Researcher: The target is UDP-glucose 4-epimerase from Bacteroidota: MKRVDATDKAKNLIQQLKEKHGDLMFYQAGGCCEGTQPQCFRKGEFYLRYKDVCIGTIEDIEFWVDKDLFEYWKHAHFELDVIDAIGAGGFSLEVPLGKTFKVNYRIFTQDEINLLDEVKLNT

The starting nanobody, numbered sequentially like the target, is: QVQLVESGGGSVQPGGSLRLSCVVSGYTDYEQGRGWFRQVPGKGLEWVSGIYRLTSSAYYADSVKGRFTISQDNAKNTVYLQMNSLKPEDTAMYYCAALLLDGRRGRLYDYWGKGTQVTVSS

In silico complex, binder last:
């Protein structure tokens, strides 16, 4: 059972960004209240915290989550989507295109929890 | 508290040059990068250039590529934007920004300066 997936709209935007920038990554930062939107960077340019969690891939692009956020949301499915608006994260690669990545969350069913893929930690 | 203070704005004729500076001070945990944004009245905020800490790679918006150069001096905690061959359409308020990941809370923050005005006119 995958922990992260994407809409067709998000996959199309990922392909555009890969053609322009090469290999990518996503980072979902933590926060106290409403979650920050995921941000998109070139692979290898984001300075990950020790024990940050890769919850899976979307079209071979790693999706990283803050280690403390993962402890809180480890039973949620992340669906990457796109809106046609400029978000708060000015450094995210989609922003110059007038777009913003977002995540739709849902809680896994108990049957899905029993089938979850393992995560990778930044060590 | 992280603070960013821009300087170096002013008025120049088309074809002229300016060098913007931004001094960054305060607590910085996992600093990801620094950059420049600009705002023209009646338009939204436009990303201009960025430099990433981990790789020191510099990136530019297509509208300024070849004319502007971003650089940094880590000893002075300063980021620069050298602006050459300035055009009237470069007239804007220029903002320095930094992207930081708070190591205690895992939150990404964009920190912004107050801006410095650049005016390019005959």

Modeller: All structures and binding outcomes here are computed from modelled interfaces, not measured.

Researcher: What is the expected binding outcome of L54K+L99F?

Modeller: Probably greatly diminished binding. The binder's L54 lies against target E45 and Y47, and its L99 against target F41 and F91. The variant has no reliable pose, so neither mutation can be singled out.

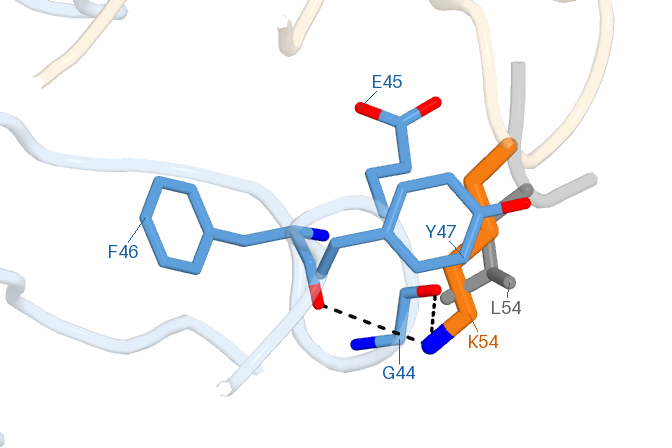
L54K near target E45 and Y47, with the old side chain gray, the new one orange and target residues blue. Each close-up shows one of several predicted models, with close polar atoms joined by dashes; a bond that most other predictions lack is treated as absent in the text.

Researcher: Can Y30V+L99I out-bind the starting design?

Modeller: No, it is predicted to fall far short. Y30 in CDR1 rests on target Y47 and R49. Valine may lack that reach, or isoleucine may fit poorly at 99, but no dependable pose emerges.

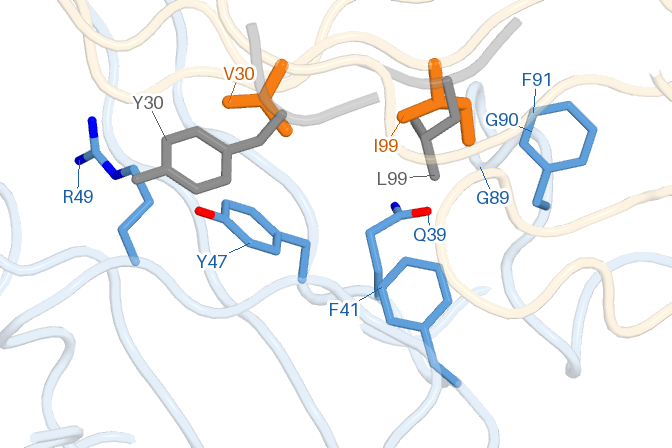
Y30V+L99I near target F41, Y47, R49 and F91.

Researcher: Would Q32L+L101V make a stronger or weaker binder?

Modeller: Much weaker, as modelled, and its placement is uncertain. Leucine cannot form the hydrogen bond from binder Q32 to target Y47's backbone. Shortening binder L101 may also loosen packing against target Y27, F46 and R49.

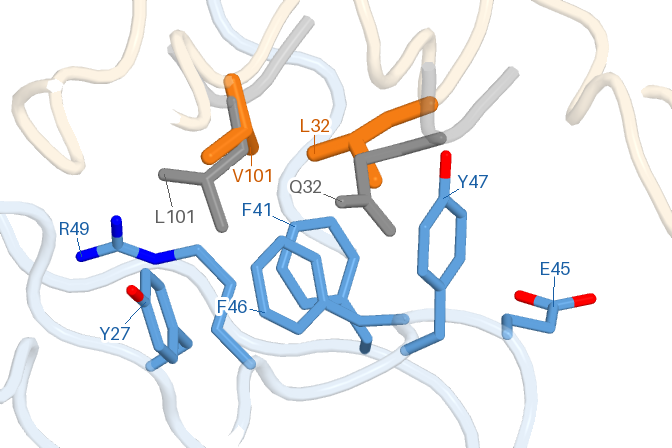
Q32L+L101V near target Y27, F46, Y47 and R49.

Researcher: What should we expect from Y59H+L99I?

Modeller: Probably much poorer binding. Y59 in CDR2 touches target R42 and hydrogen-bonds to E45. Histidine is shorter, but with L99 also changed and no trustworthy pose, the cause stays open.

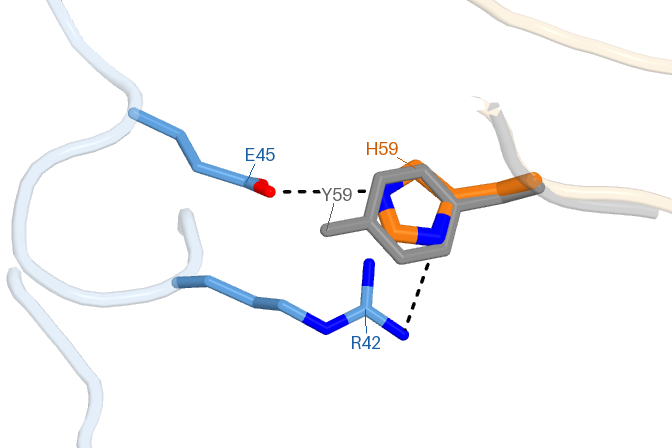
Y59H near target R42 and E45.

Researcher: Can Y52M+D110Y beat the starting design?

Modeller: Yes, it is predicted to, and it becomes the current lead. Binder positions 52 and 110 give up hydrogen bonds to the target backbone at F91 and G90. M52 keeps contact with target E45 and adds F41 and F91, while Y110 covers target G89 and F91. Burying this nonpolar patch may explain the gain, although binder F37 and A97 lose contact with F91.

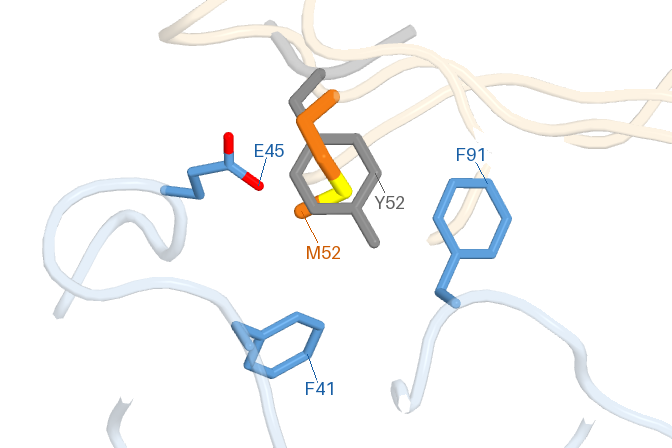
Y52M near target F41, E45 and F91.

Researcher: Would adding L108Y+Y110P strengthen or weaken it?

Modeller: Weaken it greatly, by prediction, leaving no convincing pose. In CDR3, proline removes the ring lying on target G89 and F91 and restricts the backbone. Tyrosine might also fit poorly where L108 meets target Q39 and F46.

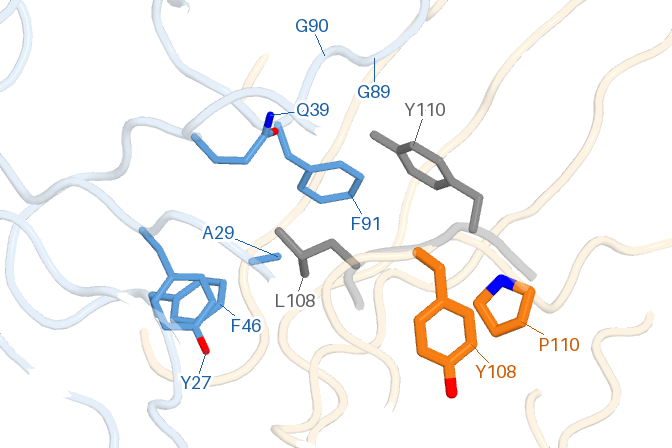
L108Y+Y110P laid onto the earlier design's pose, near target Q39, F46 and F91.

Researcher: What is the likely outcome of D102S+L108A?

Modeller: Sharply diminished predicted binding. Binder D102 only grazes target R49, and serine makes no lasting contact. Alanine at 108 loses leucine's packing on target Q39 and F46, plausibly the larger cost, though the mutations come together.

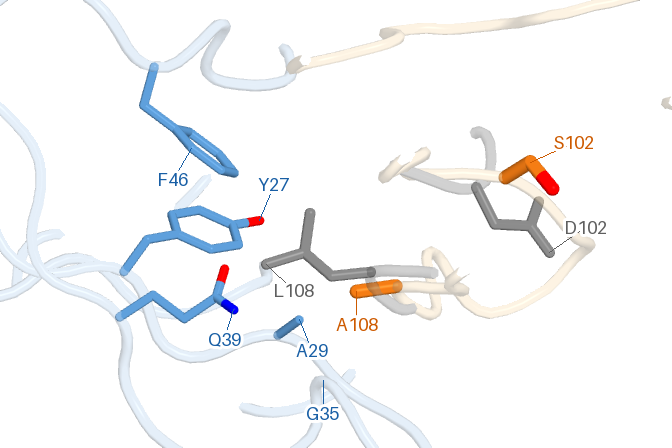
D102S+L108A near target A29, Q39 and F46.

Researcher: Can L54K+G106S out-bind the current lead?

Modeller: No, the prediction is a tie, so the lead stays. Binder K54 hydrogen-bonds to target G44's backbone, and S106 to target D66 and D68, while binder Y30 loses target Y47. New polar bonds may only repay the cost of displacing water.

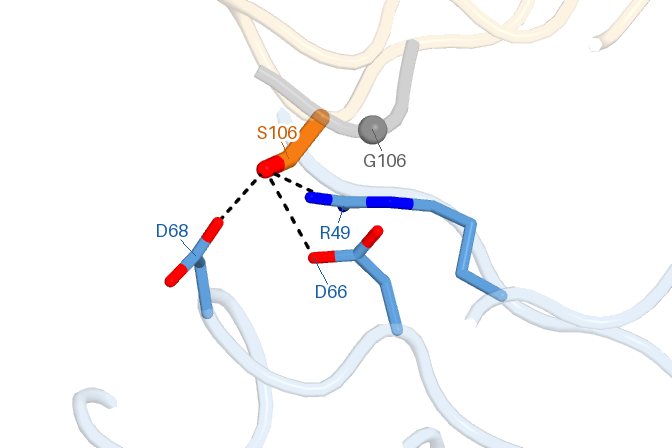
G106S near target R49, D66 and D68.

Researcher: Would you call G106T+L108I stronger or weaker?

Modeller: Far weaker, as computed. Binder T106 keeps the backbone bond to target G30 and touches D66 and D68. Binder I108 keeps target F46 but trades Q39 for A29. These contacts do not explain so large a drop.

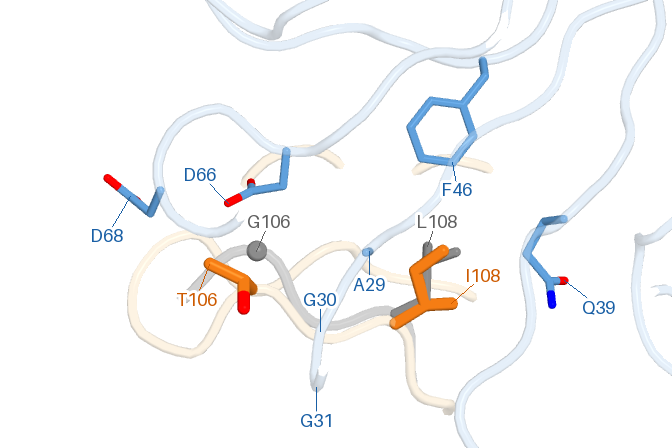
G106T+L108I near target A29, Q39, F46, D66 and D68.

Researcher: What is expected of G33Y+T55S?

Modeller: Probably diminished binding. Binder S55 preserves the hydrogen bond to target E45. Y33 in CDR1 leans on target F91, which glycine hardly reaches, but binder M52 and L99 lose that ring. Tyrosine may crowd them out.

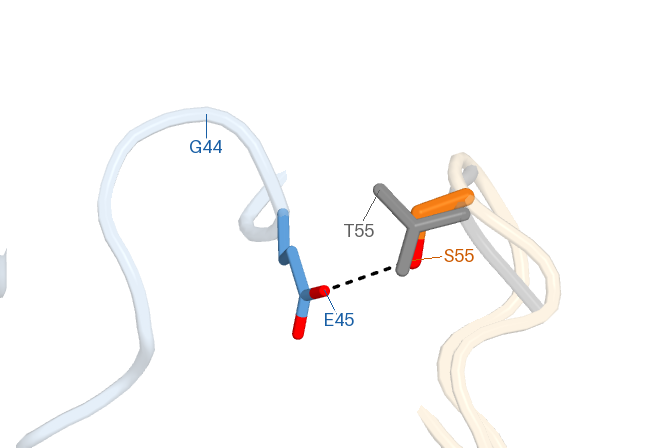
T55S near target G44 and E45.

Researcher: Can G33A+L54K outdo the current lead?

Modeller: Yes, predicted binding improves, and both mutations carry forward. Binder A33 meets target F91, as do framework F37 and W47, though M52 loses it. A methyl group may fill space without crowding. Binder K54 again bonds to target G44's backbone, which leucine's side chain cannot do. Neither mutation is tested alone.

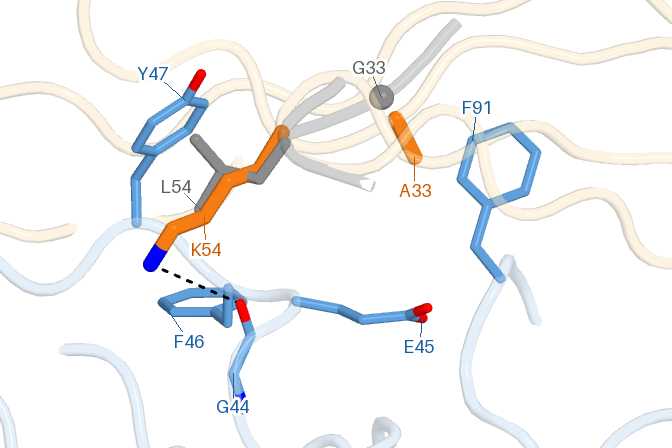
G33A+L54K near target G44, E45, Y47 and F91.

Researcher: Would Y30F+L108F be stronger or weaker?

Modeller: Neither; predicted binding is comparable, and the lead stands. Binder F30 keeps target R49 but loses Y47. F108 adds target Y27 to A29, Q39 and F46, while binder W47 loses target F91. Gains and losses may cancel.

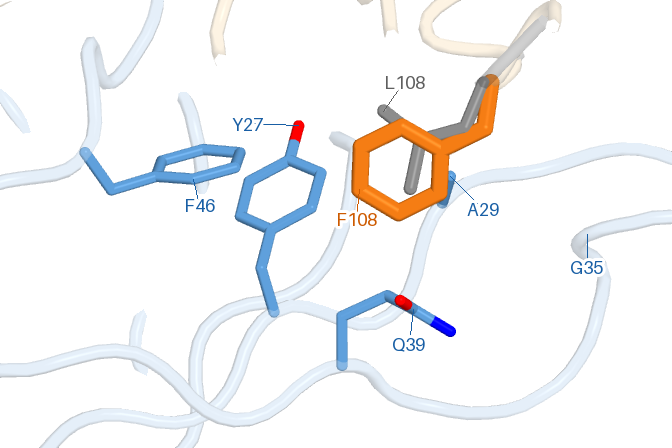
L108F near target Y27, A29, Q39 and F46.

Researcher: What is the expected outcome of L99F+Y109K?

Modeller: Probably improved binding, making this the current lead. Binder L99 by now packs only against target F91, whereas the larger F99 also reaches Q39 and F41. That may outweigh lost contacts, including binder L108's with target F46. Position 109 has no stable target contact either way, but could act indirectly. L54K and L99F fare badly together in the first round, so their effect seems to depend on the surrounding residues.

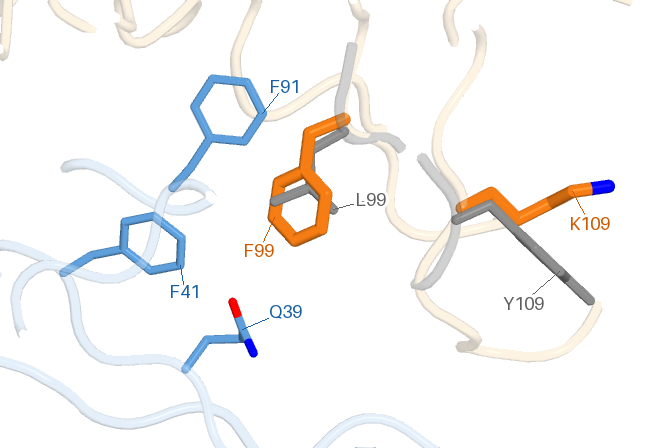
L99F+Y109K near target Q39, F41 and F91.

Researcher: Can F99S+R105A out-bind that design?

Modeller: No, it is predicted to fall short. Binder S99 retains target F91 but loses Q39 and F41, probably leaving a gap. A105 gives up arginine's faint contacts with target R49, D66 and D68.

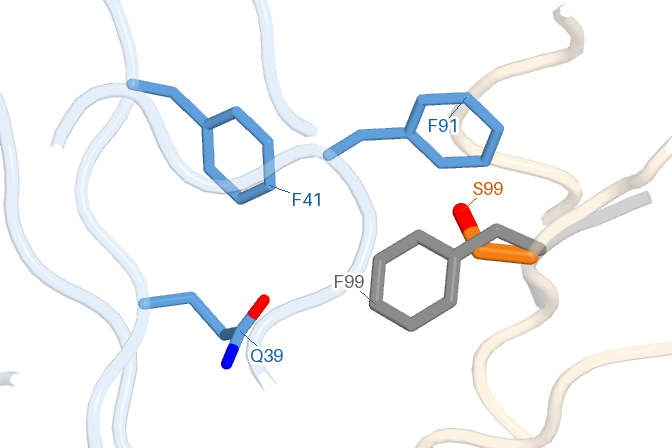
F99S near target Q39, F41 and F91.

Researcher: Would D102L+G106K give a stronger or weaker binder?

Modeller: Weaker, as modelled. Binder position 102 still just brushes target R49. K106 gains a salt bridge with target D68 but sits near the target's positive R49 and K67, so repulsion may outweigh it. Binder R107 also loses target G31.

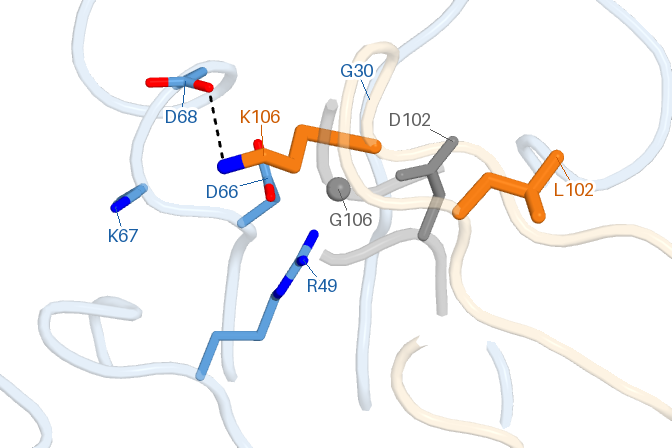
D102L+G106K near target R49, D66, K67 and D68.

Researcher: What outcome is expected for M52D+D102N?

Modeller: Probably greatly diminished binding, with no reliable pose. Binder M52 lies against target F41 and E45, so aspartate would put a negative charge beside a nonpolar ring and another acid. That seems likelier to matter than D102's slight contact with target R49, but it is not isolated.

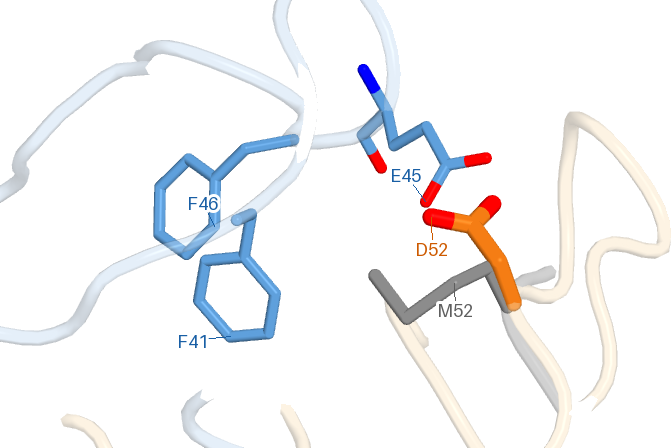
M52D laid onto the earlier design's pose, near target F41, E45 and F46.

Researcher: Which design is best overall?

Modeller: The one carrying G33A+Y52M+L54K+L99F+Y109K+D110Y, with a confidently modelled interface and far better predicted binding than the start: QVQLVESGGGSVQPGGSLRLSCVVSGYTDYEQARGWFRQVPGKGLEWVSGIMRKTSSAYYADSVKGRFTISQDNAKNTVYLQMNSLKPEDTAMYYCAAFLLDGRRGRLKYYWGKGTQVTVSS

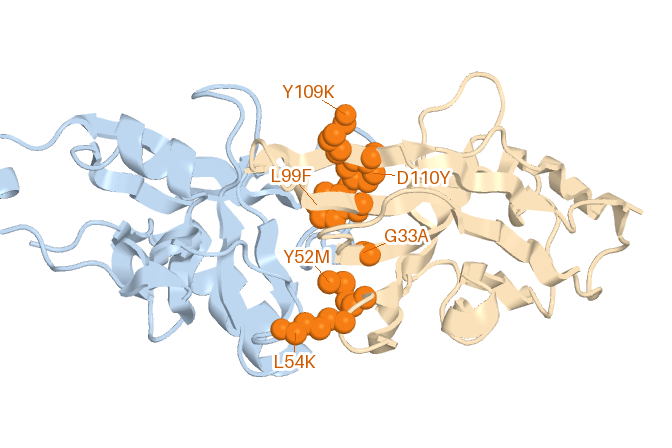
The final complex, target pale blue and binder pale orange, with side chains that differ from the start as orange spheres.

Researcher: What does this target want from a binder?

Modeller: The predictions favor nonpolar cover over target F41 and F91: methionine at binder position 52, aromatic rings at 99 and 110, and a small alanine at 33, supported by framework F37 and W47.

Around that patch, the favored design offers hydroxyls from T55, S57 and Y59 to target E45, and hydrogen bonds from Q32 and K54 to the target backbone. It keeps Y30 against target R49, and L101 against target Y27, F46 and R49. Binder position 108 accommodates leucine or phenylalanine, and 106, whose backbone bonds to target G30, glycine or serine.

The predictions disfavor variants with an acid at 52, tyrosine at 33, proline at 110, threonine or lysine at 106, or small or beta-branched side chains at 99, 101 and 108. Because every round pairs two mutations, these individual preferences remain inferences.